# Fitting a helical minibinder to a Nannocystis metallo-hydrolase

This site mixes exposed hydrophobic side chains with charged groups and the backbone of several loops. A binder has to cover the greasy patches without leaving the polar groups it buries short of partners. The target is an M20/M25/M40 family metallo-hydrolase from Nannocystis, and the 76-residue binder meets it with two helices.

Target sequence: MRAVRRAVGMMWLGLGACPSPVTSGESDAATSSSSTETGAPAETSGSSSSGGTTAAATTPEPAPDAGIASRCGSDSPEALMDCVDPARWAEDVAFMAQSRPPGSIHWQKVQDRCAAALEQAGFAVQRQDYGTGINVIGTREGAAAASEVVLLAAHYDHVSGCPGADDNASGVAGALEVARVLGQARLPRTLMVACWDEEELGLRGSRAFAQTFTGAKLAVAFNFDMIGYASAAEHSQIFPGPLAERFPGLADELTANKGRADFIAVVADASAEPFALELERRAERLGRLTGVMTLTDAEKLDDDAFGVLSMSDHRSFWERGLPALHVFDTGVFRNPAYHCTGGLDTSDTLDHAFATDVLKATTAAVAAAAGL

Starting binder: DEEEEDEAFVELGARVAERGQKLRQQIAEVLAESDDGDISEEEMEERIEEAKEDFSRELEEAFGEYFRFRRELRRR

In silico complex, binder last:
């Protein structure tokens, strides 16, 4: 516990001793021009499956460019949304979504992927060893409001025996893509992006981090947990009666949408509501239905009434009196492969258009929360 | 103790997943009967809604049991 506090303190004060040797690396300068694409043919990603396929040939593969910087760098949330790259998200999901029990080789590879992506996006990376697991935390110091923090995070562990594509490679890949986009922006507030361990074992990773968050002001924590599943089938969404009673407007919207499981859900405490509403506004401009469920401070930890809305890493912040919101596809309420009970939770079951809308809306909301 | 709380959290997750699968099987059966013409659309919708209410009740019970247990453990 003391080591965790010191580690967080060092990360908060800026440059860790050496976690990101920002090598003014040779590689990005003039050598971006790729020569050979002799890649093995085999796997077309399933990302090209939905929608009309024919006339989409008007914009072929993006040309190699001078790097991510040439596609991103705007100081407006709207422009940053356009920098989101679903192919990078899909590639990360496909990589992570396989068995990764604690201490395994793939568990380590997923941590390393998280750390490398954050370093490449310009974050100073720290690994928090809290005894039973390891969190990966990237920090990008803000400008005029650097003492205030916006956090986006997702757990990278999985349920044993499950590939864990929606739960939660989708969320962690999403956090990394948002980090890539926002790493190109100059933000007033400090941005943290984190990959939590052991969420499935009792929120251990996020709790270990949240308990050490005492010296800085957290403006809001965004939590991703299952962001990749949608269905256009009527009656595909479950909405429990107690939630319909508490949120009758959302219940009415679901009925008007014929019970389809194709909206973004956001759960927020009262302090985080403005950020949840900004996310909703951005998603709805994209044409994506969004439901915001705001809980009062009394309700958010009323386990008997609302415990079902608090069972992810945002709870670790609420238990500390810190503002947080949870962005998800509703998990067990729509995905038949939840915890692999009704099918394997594999990357080919995910809806890339739905996930892209989550990523774009969250990019804009996080940028706005960071003062852009 | 901490190990007991973590085991209960894992068990809650398993119960939630099992009940979700059961509900989806029930819905699939009702939809198949409706597609076969064995029940009206109104009866289909009523049976789906009843199954969702049972699921909600089962979740409320599972979560309530877990959080009461968690509170008892933390009263040390």
């Amino acid at each position: 516990m003391r080591a965790v506090r010191r580690a967080v303190g060092m990360m908060w004060l800026g440059l860790g001793a050496c976690p990101s040797p920002v090598t003014s690396g040779e590689s990005d300068a003039a050598t971006s021009s790729s020569s050979t694409e002799t890649g093995a043919p085999a796997e077309t990603s399933g990302s090209s499956s939905s929608g009309g396929t024919t006339a989409a040939a008007t914009t072929p593969e993006p040309a190699p460019d001078a790097g991510i910087a040439s596609r991103c760098g705007s100081d407006s949330p709207e422009a940053l949304m356009d920098c989101v790259d679903p192919a990078r998200w899909a590639e990360d999901v496909a990589f992570m979504a396989q068995s990764r029990p604690p201490g395994s080789i793939h568990w380590q590879k997923v941590q390393d992927r998280c750390a490398a992506a954050l370093e490449q996006a310009g974050f100073a990376v720290q690994r928090q060893d809290y005894g039973t697991g390891i969190n990966v935390i990237g920090t990008r110091e803000g400008a005029a409001a650097a003492s205030e923090v916006v956090l986006l995070a997702a757990h990278y562990d999985h349920v044993s025996g499950c590939p864990g594509a929606d739960d939660n490679a989708s969320g962690v890949a999403g956090a990394l893509e948002v980090a890539r986009v926002l790493g190109q922006a100059r933000l007033p507030r400090t941005l943290m992006v984190a990959c939590w361990d052991e969420e499935e074992l009792g929120l251990r990773g996020s709790r270990a981090f949240a308990q050490t968050f005492t010296g800085a002001k957290l403006a809001v924590a965004f939590n991703f947990d299952m962001i990749g599943y949608a269905s256009a089938a009527e009656h595909s969404q479950i909405f429990p009666g107690p939630l319909a009673e508490r949120f009758p407007g959302l219940a009415d919207e679901l009925t008007a949408n014929k019970g389809r499981a194709d909206f973004i859900a956001v759960v927020a405490d009262a302090s985080a509501e403005p950020f949840a509403l900004e996310l909703e506004r951005r998603a709805e401009r994209l044409g994506r239905l969004t439901g915001v469920m705001t809980l009062t401070d009394a309700e958010k930890l009323d386990d008997d009434a609302f415990g079902v809305l608090s069972m992810s890493d945002h709870r670790s912040f609420w238990e500390r009196g810190l503002p947080a919101l949870h962005v998800f596809d509703t998990g067990v309420f729509r995905n038949p492969a939840y915890h692999c009970t009704g099918g394997l939770d594999t990357s080919d079951t995910l809806d890339h258009a739905f996930a892209t809308d989550v990523l774009k809306a969250t990019t804009a909301a996080v940028a706005a929360a960071a003062g852009l | 103790d901490e190990e007991e709380e973590d085991e209960a959290f894992v068990e809650l997750g398993a119960r939630v997943a099992e009940r979700g699968q059961k509900l989806r099987q029930q819905i699939a059966e009702v939809l198949a009967e409706s597609d076969d013409g064995d029940i009206s659309e109104e009866e289909m919708e009523e049976r789906i809604e009843e199954a969702k209410e049972d699921f909600s009740r089962e979740l409320e019970e599972a979560f309530g049991e877990y959080f009461r247990f968690r509170r008892e453990l933390r009263r040390r």

All structures and binding changes here come from computational modelling, not from measurement. Each candidate is built on and compared with the template, the best design so far.

## Met44Ser

The interaction between the target and the Met44Ser variant is predicted to be essentially unaffected. Met44, on binder helix 2, only grazes target His235, and serine makes no steady contact. The pose shifts, and binder Gln21 gains a hydrogen bond to the backbone of target Thr341. Methionine appears to contribute little here, and the template is unchanged.

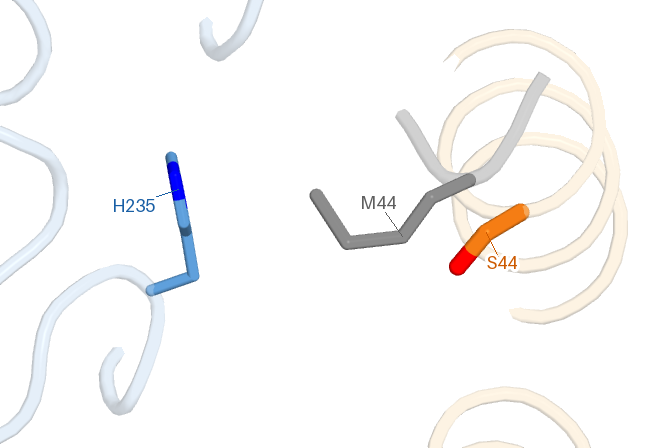
Met44Ser beside target His235, with the old side chain gray, the new one orange and target residues blue. Here and below, any dashes link polar atoms that lie close in one sampled model; the discussion ignores those that don't recur across predictions.

## Ser56Ile

The predicted effect of Ser56Ile on binding is negative. Both side chains rest against target Pro240 from helix 2, so the extra carbon finds no new partner. The pose moves, perhaps because a branched side chain fits poorly so close to this loop. Serine stays.

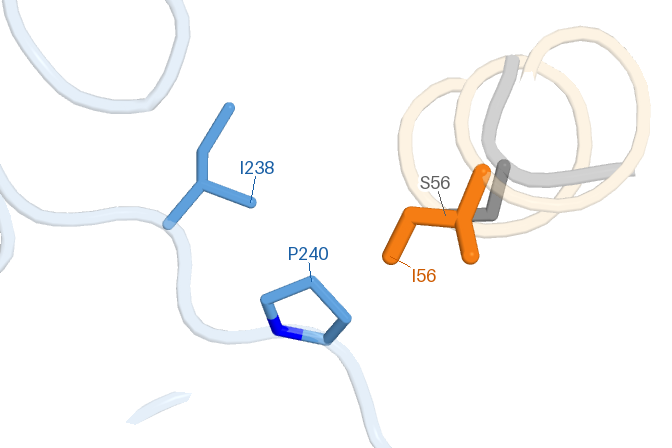
Ser56Ile with target Ile238 and Pro240, the old binder laid onto the new pose.

## Phe9Leu/Leu12Asn/Ala17Leu

For Phe9Leu/Leu12Asn/Ala17Leu, modelled binding deteriorates sharply. In the template's helix 1, Phe9 lies against target Glu200, Gly202, Leu203 and Met311, Leu12 brushes Met311, and Ala17 fits against Tyr338, His339 and Thr341. The candidate cannot be placed reliably, so its contacts are unknown and no single substitution can be blamed. All three are dropped.

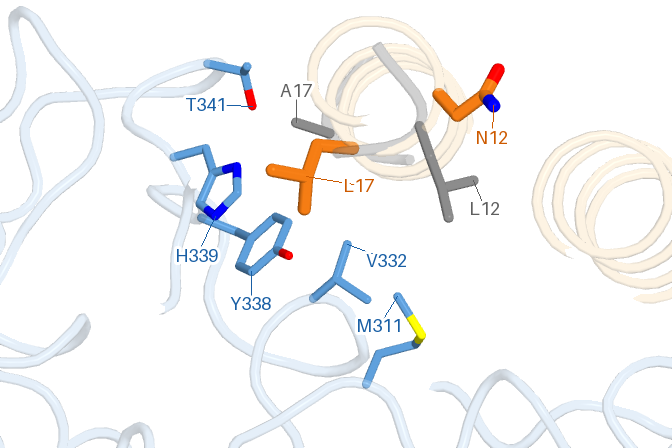
Ala17Leu and Leu12Asn laid onto the template's pose, with target Met311, Val332, Tyr338, His339 and Thr341.

## Ala17Arg

With Ala17Arg, predicted binding worsens greatly. Arginine still touches target His339 and Thr341 but leaves Tyr338, and the pose shifts. Binder Gln21 gains a hydrogen bond to the Thr341 backbone, but Phe9 loses target Leu203, Leu23 loses Ile238, and Arg24 loses its bond to the Val332 backbone. Losses so widely spread suggest that the long side chain pries helix 1 out of place. Alanine stays.

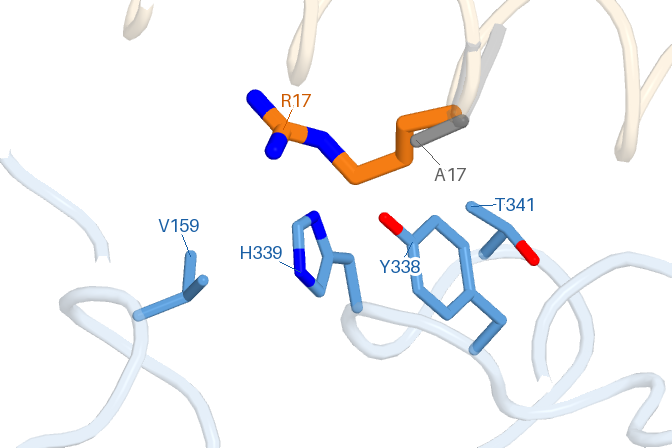
Ala17Arg with target Val159, Tyr338, His339 and Thr341, the old binder laid onto the new pose.

## Leu23Phe

Leu23Phe comes out neutral in the calculation. Either hydrophobic side chain reaches from helix 1 to target Ile238. As the pose adjusts, binder Arg24 trades its hydrogen bond to the Val332 backbone for bonds to Thr341 and the Pro336 backbone, while binder Phe55 loses target Phe333. These changes may cancel, and the template keeps leucine.

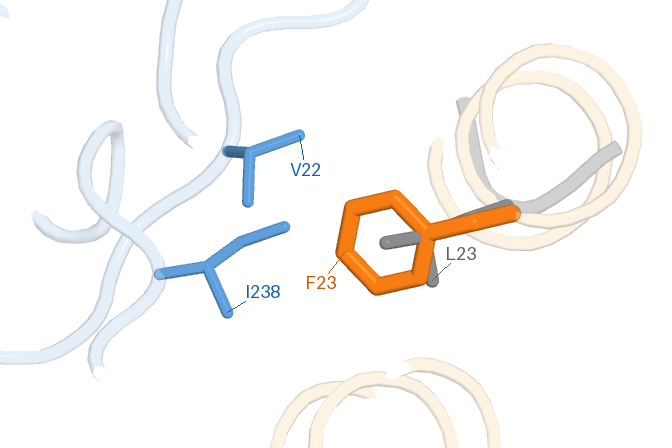
Leu23Phe with target Val22 and Ile238, the old binder laid onto the new pose.

## Val16Met

The binder with Val16Met is expected to roughly match the template. Methionine takes over valine's nonpolar contact from helix 1 to target Val332, so the extra length seems tolerated but unused. Binder Arg71 gains a salt bridge to target Asp303, and Ala17 loses His339. Valine stays.

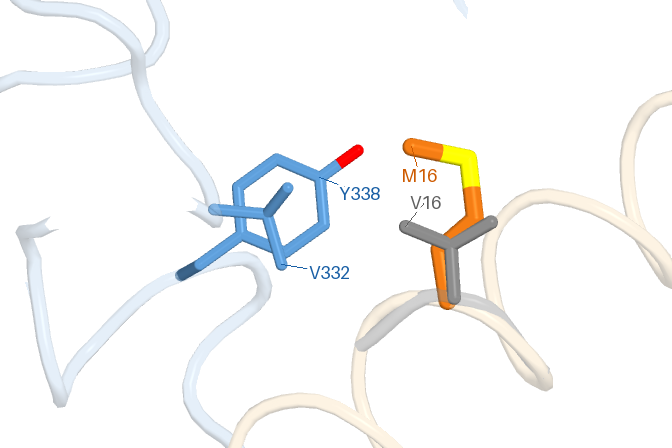
Val16Met with target Val332 and Tyr338, the old binder laid onto the new pose.

## Phe63Leu

The modelled interaction between the target and the Phe63Leu variant is largely unaffected. The ring on helix 2 covers target Gly307, Val308 and Met311, whereas leucine, in a shifted pose, keeps only Val308. That hydrophobic contact may be the one that matters most. The template retains phenylalanine.

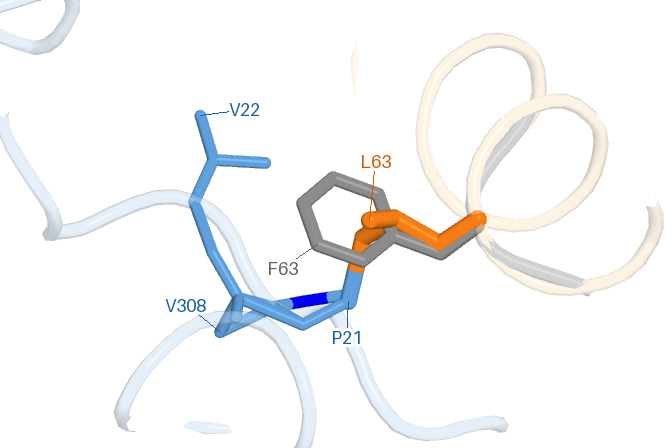
Phe63Leu with target Pro21, Val22 and Val308, the old binder laid onto the new pose.

## Ala17Tyr

The computed effect of Ala17Tyr on binding is strongly negative. Alanine's methyl group sits against target Tyr338, His339 and Thr341, while the tyrosine candidate finds no dependable pose. Together with the arginine and leucine results, this suggests there is little room beyond a methyl group. Alanine stays.

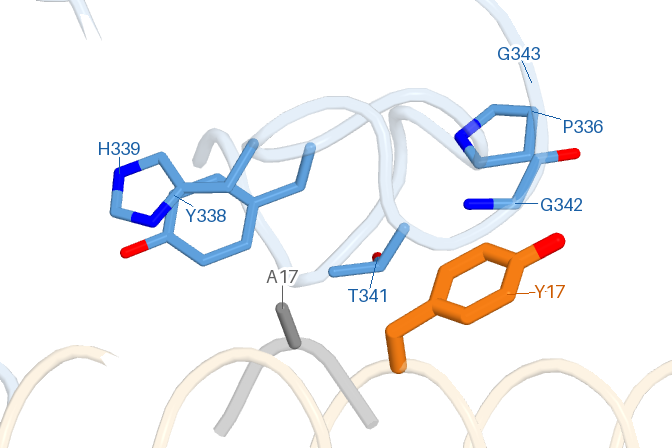
Ala17Tyr with target Pro336, Tyr338, His339, Thr341, Gly342 and Gly343.

## Lys52Leu/Leu59Phe/Phe67Leu

For Lys52Leu/Leu59Phe/Phe67Leu, predicted binding deteriorates severely. On helix 2, position 52 swaps a hydrogen bond to the target Gln237 backbone for contact with target Trp12, and position 59 moves from Phe333 to Val308. Phe67 spans target Asp303, Gly307, Met311 and Arg315, but leucine reaches only Asp303.

The pose shifts, and although binder Glu2 gains a salt bridge to target Arg204, Phe9 loses Leu203, Val10 loses Leu201 and Ala17 loses His339. The cause cannot be narrowed to one substitution, and none is kept.

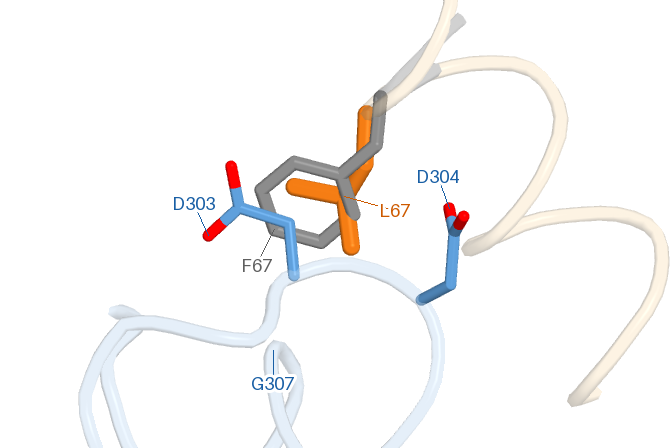
Phe67Leu with target Asp303, Asp304 and Gly307, the old binder laid onto the new pose.

## Arg24His

With Arg24His, modelled binding improves. Arginine on helix 1 hydrogen-bonds to the backbone of target Val332 and leans on Pro336. Histidine preserves both interactions in a shifted pose and adds contact with Ile238 and Arg334. A compact ring probably fills this space between loops better than a flexible chain while still satisfying the backbone. This candidate becomes the template.

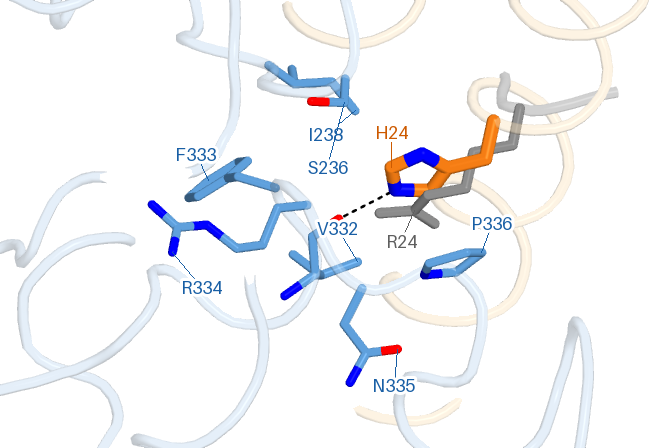
Arg24His with target Ser236, Ile238 and the stretch from Val332 to Pro336.

## Val10His

Val10His is computed to be a loss. Valine on helix 1 sits against target Leu201, while histidine holds no lasting contact. The exposed leucine presumably prefers a nonpolar neighbor, and valine stays.

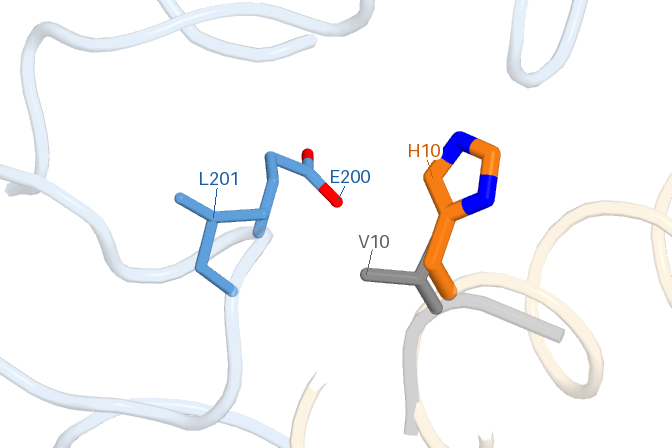
Val10His with target Glu200 and Leu201.

## Leu12Met/Ile48Pro/Phe67Leu

The binder with Leu12Met/Ile48Pro/Phe67Leu is predicted to underperform the template by a wide margin. Position 12 still only skims target Met311, proline gives up Ile48's contact with His235, and Leu67 again reaches only Asp303. In the shifted pose, binder Ile27 gains target Ile238 and Arg71 pairs with Asp303, but Ser56 loses a hydrogen bond to the Gly241 backbone. Proline may distort helix 2, though its effect is not isolated. The template stands.

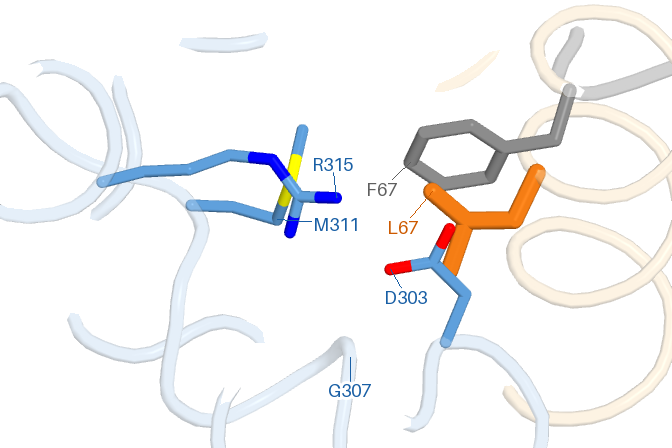
Phe67Leu with target Asp303, Gly307, Met311 and Arg315.

## Val10Ser/Val16Thr/Phe63Ile

The predicted interaction between the target and the Val10Ser/Val16Thr/Phe63Ile variant suffers. Ser10 only brushes target Leu201 and other nearby residues, Thr16 keeps Val332, and Ile63 holds Gly307 and Val308 but not Met311. The pose moves, with binder Arg71 gaining a salt bridge to target Asp303 and Ser56 losing its bond to Gly241. Weaker cover of Leu201 would fit the Val10His result, but the other substitutions may share the cost. None is carried forward.

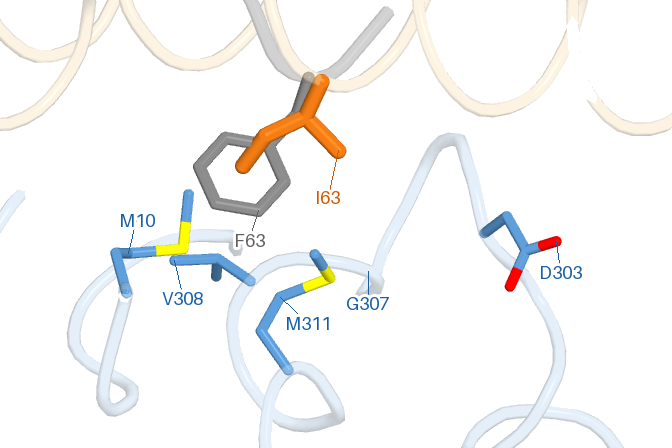
Phe63Ile with target Met10, Asp303, Gly307, Val308 and Met311.

## Phe9Tyr

The expected effect of Phe9Tyr on binding is neutral. The ring keeps target Glu200, Gly202, Leu203 and Met311, and the new hydroxyl allows a hydrogen bond to Glu199. The pose shifts, and binder Asp6 gains a salt bridge to target Arg207. These polar additions may only repay the cost of displacing water. Phenylalanine stays.

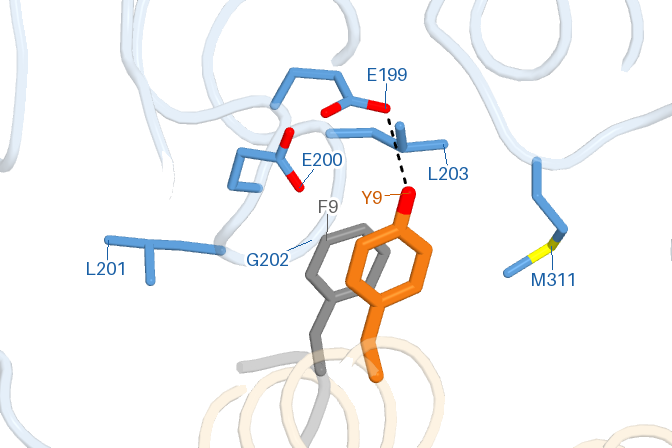
Phe9Tyr with target Glu199, Glu200, Leu201, Gly202, Leu203 and Met311.

## Glu18Arg/Lys52Thr/Phe67Asn

For Glu18Arg/Lys52Thr/Phe67Asn, predicted binding improves. Position 18 on helix 1 grazes target Thr341 before and after, and position 52 exchanges a light touch on Gln237 for similar ones on Phe239 and Pro240. Asn67 gives up the ring's broad coverage but stays against target Asp303, hydrogen-bonding to its backbone and to Asp304. As the pose shifts, binder Leu12 settles onto target Met311 and Arg70 loses its salt bridge to Glu319.

An amide plausibly suits this acidic patch better than a hydrocarbon, but the gain belongs to the three substitutions together. All are carried forward.

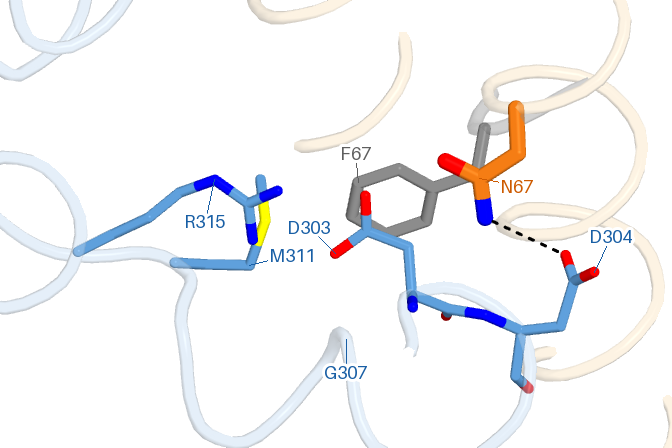
Phe67Asn with target Asp303, Asp304, Gly307, Met311 and Arg315.

## The resulting design

The best design is Glu18Arg/Arg24His/Lys52Thr/Phe67Asn. It has a confidently modelled interface and is predicted to bind far better than the starting binder.

Final binder: DEEEEDEAFVELGARVARRGQKLHQQIAEVLAESDDGDISEEEMEERIEEATEDFSRELEEAFGEYNRFRRELRRR

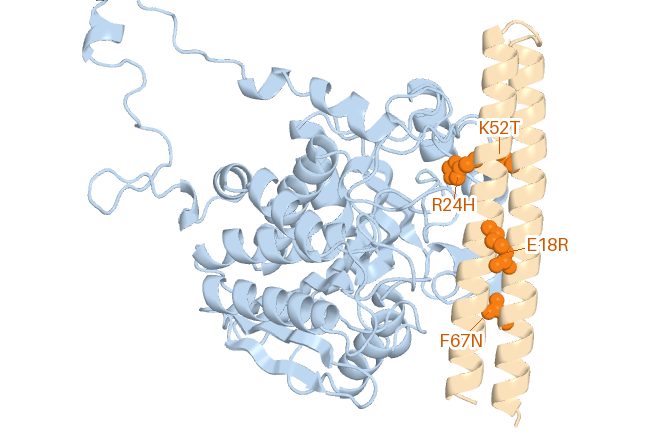
The whole final complex, with the target pale blue, the binder pale orange and the side chains that differ from the start as orange spheres.

## What this target wants

On binder helix 1, the predictions favor an aromatic ring at 9 against target Leu203 and Met311, a nonpolar side chain at 10 for Leu201, and alanine at 17 against Tyr338 and His339. Histidine at 24 is preferred to arginine, combining close packing with a bond to the Val332 backbone. Positions 16 and 23 accept larger hydrophobic residues without predicted benefit.

On helix 2, the modelled interface uses Phe55 and Leu59 to cover target Phe333, a small Ser56 to bond with the Gly241 backbone, and phenylalanine or leucine at 63 for Val308. Polar residues flank this core: binder Asp6 pairs with target Arg204, while Asn67, Arg70 and Arg71 meet Asp303 and Asp304.

The predictions argue most strongly against bulk at 17, and also against polar residues at 10 and isoleucine at 56. Proline at 48 and leucine at 67 deserve caution, although each appears only alongside other substitutions.